User: How can a helical minibinder grip a site that mixes greasy side chains, charged groups and loops with exposed backbone? The target is a GCN5-related N-acetyltransferase from Prochlorococcus.

Target: MQDGRCNNKQLSRLMIHELNTPSELNEAYGLIRHLHPKLGKADFISRLGLQRNDHGYVLLGLFQDLNPTDQKQLSSLAVLAGYRLASSLSLGTYFYLGDLVTNPTYQGQGLAVQMLRYLEAIARDAGCRQIHLDAGVERFGAHRFYAKQGFNIVFHHFAKELG

Starting binder: MTEAEKKVAAKLKEIRKLIKEMKKGGLSIKKQQEAHRLFHEIKQIAQENKLSPELLKEIQKVVDEYYDFMEANQ

Structure prediction before any mutation:
Amino acid sequence: MQDGRCNNKQLSRLMIHELNTPSELNEAYGLIRHLHPKLGKADFISRLGLQRNDHGYVLLGLFQDLNPTDQKQLSSLAVLAGYRLASSLSLGTYFYLGDLVTNPTYQGQGLAVQMLRYLEAIARDAGCRQIHLDAGVERFGAHRFYAKQGFNIVFHHFAKELG
Amino acid sequence: MTEAEKKVAAKLKEIRKLIKEMKKGGLSIKKQQEAHRLFHEIKQIAQENKLSPELLKEIQKVVDEYYDFMEANQ
Repeated sequence: MQDGRCNNKQLSRLMIHELNTPSELNEAYGLIRHLHPKLGKADFISRLGLQRNDHGYVLLGLFQDLNPTDQKQLSSLAVLAGYRLASSLSLGTYFYLGDLVTNPTYQGQGLAVQMLRYLEAIARDAGCRQIHLDAGVERFGAHRFYAKQGFNIVFHHFAKELG
Repeated sequence: MTEAEKKVAAKLKEIRKLIKEMKKGGLSIKKQQEAHRLFHEIKQIAQENKLSPELLKEIQKVVDEYYDFMEANQ
């Protein structure tokens, strides 16, 4: 369970930036497969490209406070988030969080909460009034996490297999 | 300076420029992300190359300058 409490200095020392290079996307795939275990790497790259080109999808990585002068400390991707700005007739422009996953090595440190607060700042800066996401009905830990973060269930997501 | 050290020095100048721009024009999520990417690239270079003690001190100075600025503006 993610720790939801961090002091302000810890929040201000996060390194969050968009992931774009092949090396960064390879690291992102290592995390995203925890959320999507049947997704192959080739499909990840091609689907991400389509999402970026057609829907403005942004893939962000959170790295722990990286002190460049500490050459002994290894750095790795701790939290991966993917989002887009979306619109609908009912909501107007809103922020859609498509992916949020924490590296198992870094769990229990409140880093997912810190990423979410950063995403909320992006959403407010873009003029969005709401953040929306979908979590599979079997993902009970995610449901508890988002409820603790103030999310409410506002829609049911229906899917139909097409033959 | 080595080629690796020249790359680090150039990135430090870019970070200082971003800090100056944000002091003048206000906080910017895009400029913050660019500064974070530059710090991350410096870390990667430092992990793969031996940097002079003088440059390591300069890196630390810029890191402190950036986060002191961010703390003061939260």

Reply: It has to cover nonpolar surface while giving buried polar groups partners to replace water. The structures and binding changes described here are computational predictions, not observations. Each candidate is compared with the parent sequence, the best design so far.

User: What does Q60Y/E71I do?

Reply: In binder helix 3, Gln60 hydrogen-bonds to target Thr69, and Glu71 rests against target Lys9. The candidate scores far below the parent sequence. No reliable pose emerges, and neither substitution can be blamed alone.

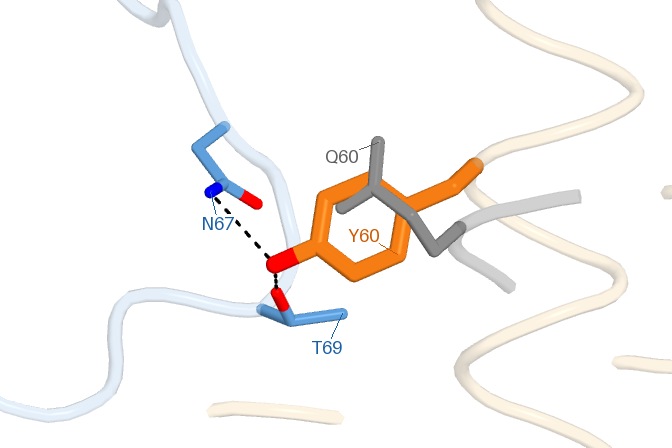
Q60Y is shown near target Asn67 and Thr69, with the old side chain gray, the new one orange and target residues blue. Dashes in these pictures mark polar contacts in a single prediction; the description keeps to bonds found in a majority of the models.

User: And H36V?

Reply: His36, in binder helix 2, lies against target Met15 and hydrogen-bonds to the backbone of target Ile16. Predicted binding is much weaker. The binder's placement becomes uncertain, but valine's side chain cannot make that hydrogen bond, a plausible cause.

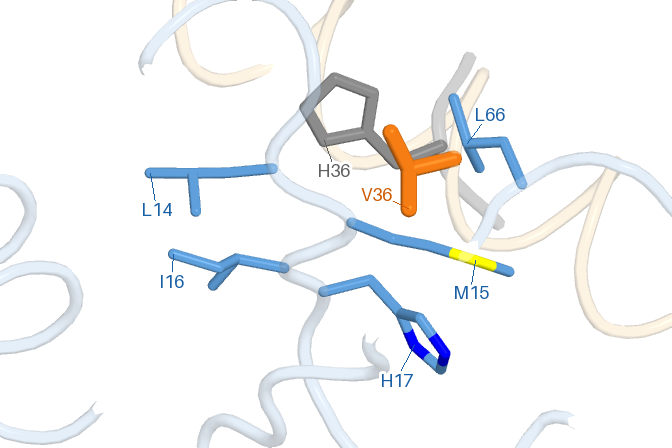
H36V is shown with target Met15, Ile16 and His17.

User: What about Q33K/K43Y?

Reply: Both sit in binder helix 2. Gln33 touches target His17 and hydrogen-bonds to target Tyr118. Lys43 bonds to the target backbone at Asn67, Asp70 and Gln73, and contacts Pro68. The predicted effect is negative, with no dependable pose. Tyrosine cannot mimic an ammonium group among backbone carbonyls, though either substitution could be responsible.

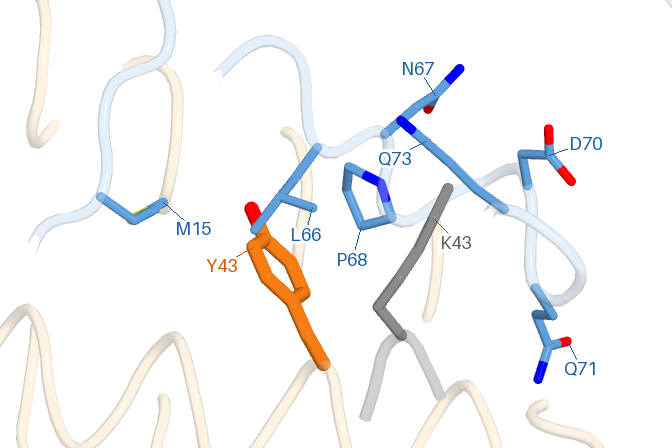
K43Y is shown with target Asn67, Pro68, Asp70 and Gln73.

User: How does I29V/E71I fare?

Reply: Ile29, in binder helix 2, meets the target's helical Ala121, Ile122 and Asp125, while binder Glu71 touches target Lys9. This candidate scores below the parent sequence. Its geometry is unresolved, so looser packing by the shorter valine is only one possibility.

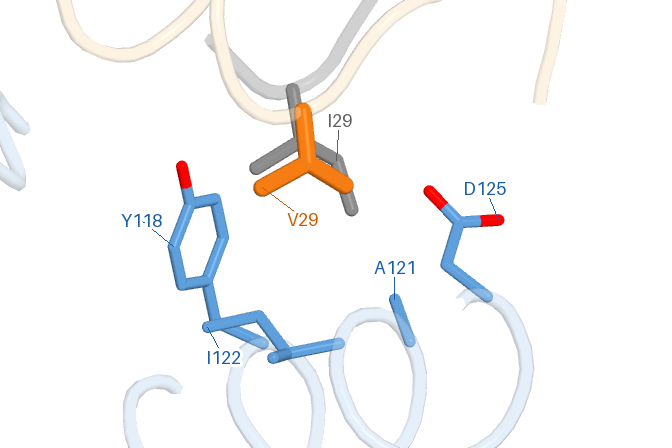
I29V is shown with target Ala121, Ile122 and Asp125.

User: And Q33K/Q60H?

Reply: These binder glutamines hydrogen-bond to target Tyr118 and Thr69, respectively. Predicted binding is weaker, and there is no trustworthy pose to explain why. Both candidates containing Q33K fall short, but neither isolates it.

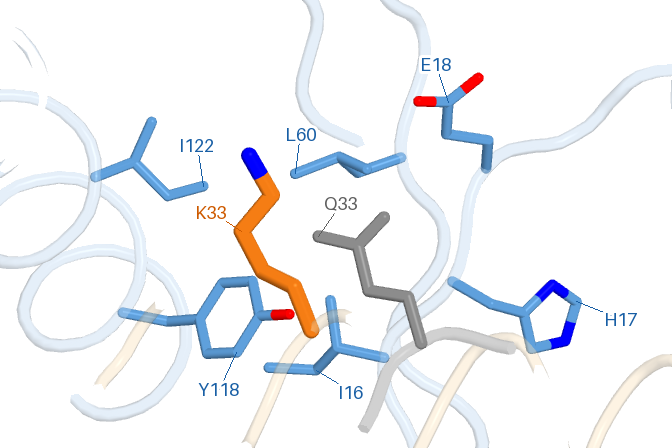
Q33K is shown with target His17 and Tyr118.

User: What happens with L51Q/Q74S?

Reply: Both are binder loop positions: Leu51 grazes target Gln71, and Gln74 has no lasting contact. The predicted effect is about neutral, so the starting design remains the parent sequence. The new side chains only brush the target. Elsewhere, gains such as a salt bridge from binder Glu71 to target Arg13 may offset a lost hydrogen bond from binder Asn49 to target Gln71.

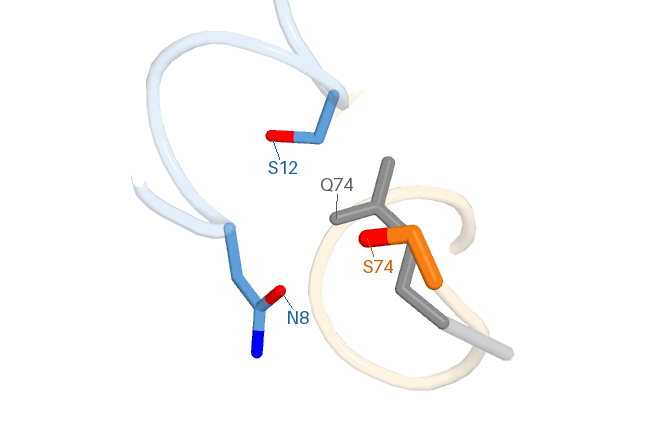
Q74S is shown with target Asn8 and Ser12.

User: What about Q44D/Y67F?

Reply: Gln44, in binder helix 2, makes no persistent contact; Tyr67, in helix 3, leans on target Ser12 and Arg13. Predicted binding is stronger, and this becomes the parent sequence. Binder Phe67 now contacts target Met15, while Asp44 stays out of contact. Binder Lys43 also gains a hydrogen bond to the backbone of target Asp65. Removing the hydroxyl may let the ring settle against nonpolar methionine, although the two substitutions are not separated.

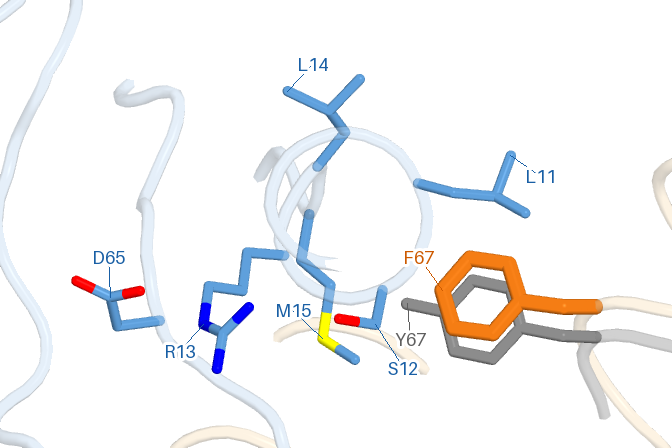
Y67F is shown with target Ser12, Arg13 and Met15.

User: And V63Y?

Reply: Val63, in binder helix 3, touches only target Pro68. The candidate scores above the parent sequence and replaces it. Tyrosine keeps that contact and reaches target Arg13, Met15 and Asn67, while binder Asp68 gains a salt bridge to Arg13. The broad ring probably covers surface that valine cannot reach.

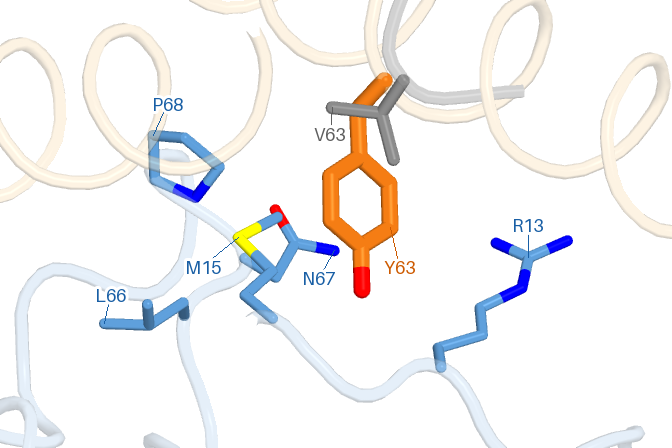
V63Y is shown with target Arg13, Met15, Asn67 and Pro68.

User: What does L51T do?

Reply: In this parent sequence, the binder's loop residue Leu51 has no consistent target contact. Predicted binding is essentially unchanged, and the substitution is not kept. Threonine just skims target Gln71, suggesting a peripheral position.

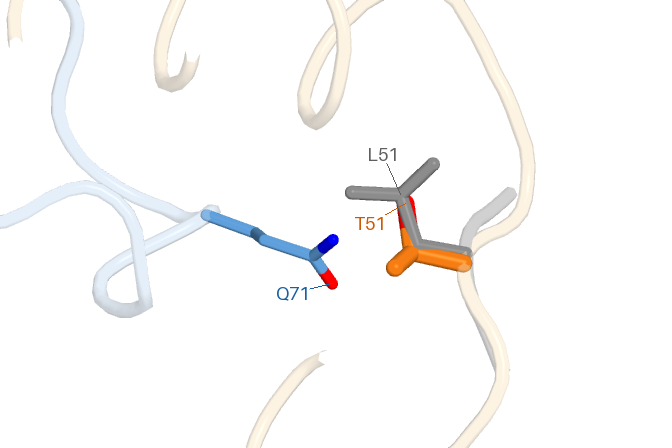
L51T is shown with target Gln71.

User: How about F39Q/L56F?

Reply: Phe39, in binder helix 2, lies against target Met15 and Pro68; Leu56, in helix 3, grazes target Thr69 and Gln71. The predicted effect is negative. Phe56 packs more fully against those loop residues, but Gln39 loses Pro68, and binder Gln47 loses its bond to the backbone of target Gln73. A polar amide may suit this nonpolar patch poorly, though Phe56 could also contribute.

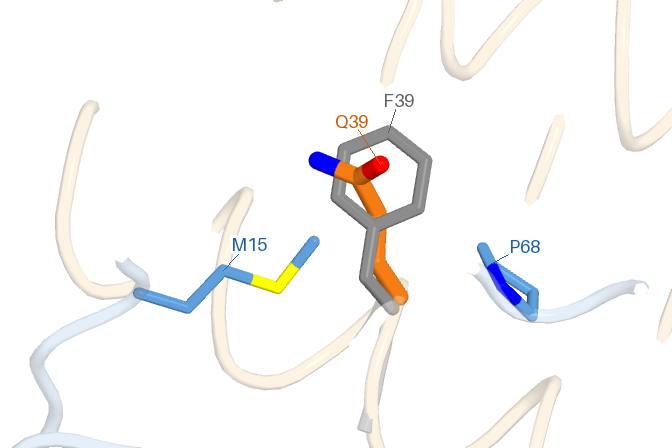
F39Q is shown with target Met15 and Pro68.

User: And A46S/Y63V?

Reply: The backbone of Ala46, in binder helix 2, hydrogen-bonds to target Gln71; binder Tyr63 spans target Arg13, Met15, Asn67 and Pro68. This scores below the parent sequence. Ser46 adds a bond to Pro68's backbone, but Val63 retains only Pro68, and binder Asp68 and Glu71 lose their salt bridges to Arg13. Given the earlier V63Y result, losing the ring is the likely cause.

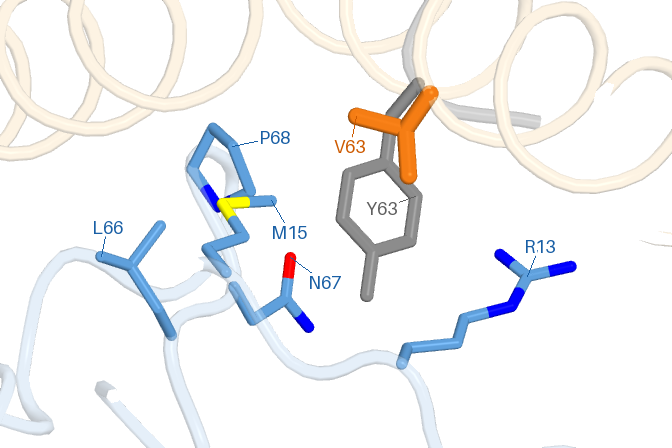
Y63V is shown with target Arg13, Met15, Asn67 and Pro68.

User: What about Q33V/H36V?

Reply: Binder Gln33 contacts target His17 and bonds to Tyr118; binder His36 lies along target Met15 through His17, bonding to Ile16's backbone. The predicted effect is strongly negative. Both valines still touch the target, but both hydrogen bonds vanish, as do salt bridges to target Arg13. Together with H36V alone, this suggests that packing is insufficient at position 36.

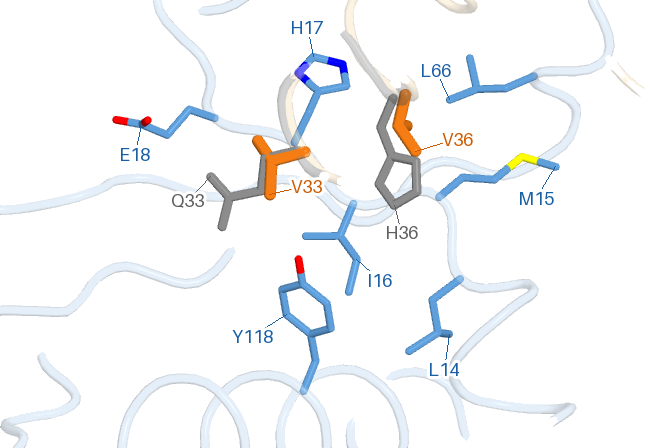
Q33V/H36V is shown with target Met15, Ile16, His17 and Tyr118.

User: How does F67E fare?

Reply: Binder Phe67 rests on target Arg13 and Met15. Predicted binding is far weaker. Glutamate keeps contact with Arg13 but loses Met15, as does binder Phe39, and binder Asp64 loses its salt bridge to Arg13. Despite the nearby positive charge, this position apparently needs to cover methionine with something nonpolar.

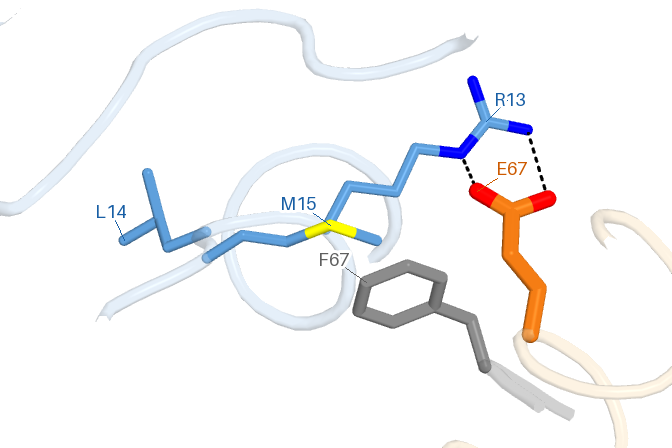
F67E is shown with target Arg13 and Met15.

User: And Y63A?

Reply: Binder Tyr63 links target Arg13 and Met15 with the loop at Asn67 and Pro68. Alanine scores below it. The methyl group scarcely reaches Pro68, and binder Phe39 and Ile42 lose that proline too. As with valine, a small side chain seems to leave this space underfilled.

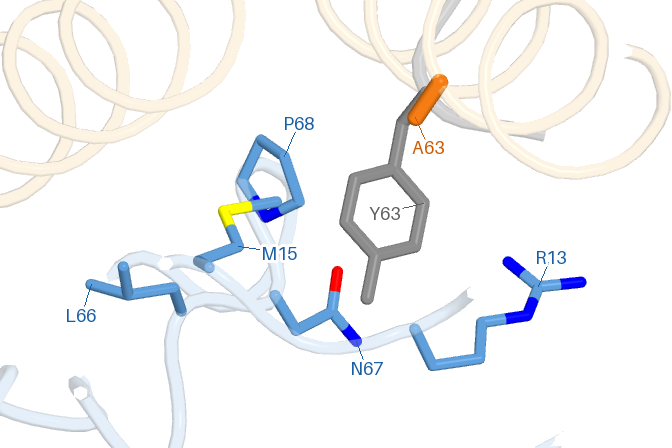
Y63A is shown with target Arg13, Met15, Asn67 and Pro68.

User: What does Q33M do?

Reply: Binder Gln33 sits against target His17 and Tyr118, hydrogen-bonding to the latter. The predicted effect is positive, making this the parent sequence. Methionine gives up that bond and contacts target Ile16 and Ile122 instead, while binder Ile29 gains Tyr118. A long, flexible, uncharged chain probably suits these isoleucines; valine is shorter and lysine carries a charge.

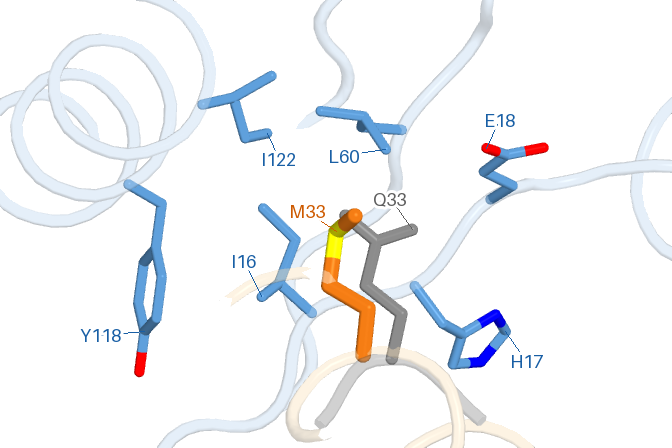
Q33M is shown with target Ile16, His17, Tyr118 and Ile122.

User: And Q47T?

Reply: Gln47, in binder helix 2, now only brushes target Gln73, Leu74 and Ser75. The candidate scores about level with the parent sequence, which is retained. Threonine lightly touches Leu74, so little seems to be at stake.

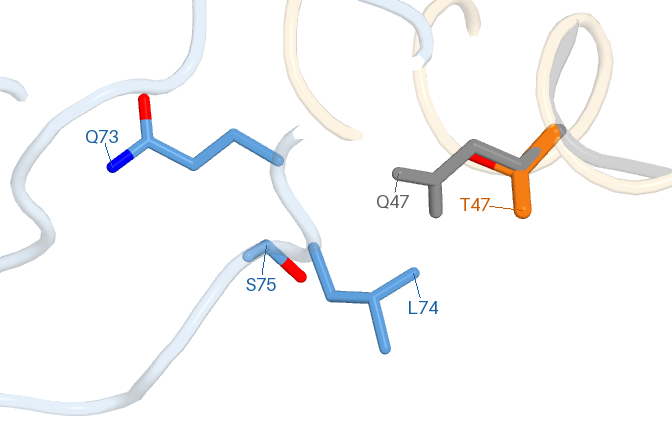
Q47T is shown with target Gln73, Leu74 and Ser75.

User: Which design is best overall?

Reply: The one carrying Q33M/Q44D/V63Y/Y67F. Its predicted binding is far stronger than the starting design's, and its interface is confidently modelled.

Sequence: MTEAEKKVAAKLKEIRKLIKEMKKGGLSIKKQMEAHRLFHEIKDIAQENKLSPELLKEIQKVYDEYFDFMEANQ

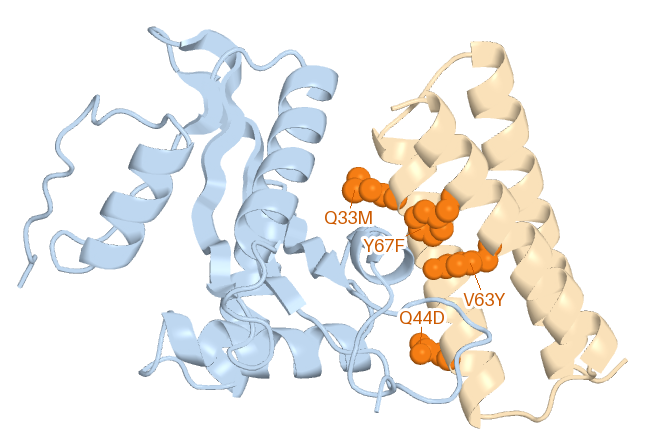
The whole complex shows the target in pale blue and the binder in pale orange, with the Q33M/Q44D/V63Y/Y67F side chains as orange spheres.

User: What does this target want from a binder?

Reply: The predictions favor aromatic cover around target Met15 and Pro68, supplied by binder Tyr63, Phe67 and probably Phe39. They also favor nonpolar side chains near target Ile122, namely binder Met33 and, less certainly, Ile29.

Polar groups appear most useful facing target backbone, as binder His36 does at Ile16 and binder Lys43 does in the loop around Pro68. Binder Gln60 bonds to that loop, and binder Asp64 and Glu71 pair with target Arg13, though among these polar positions only His36 is varied alone.

Binder positions 47 and 51 seem tolerant. The predictions argue against valine at 36, small side chains at 63 and a negative charge at 67.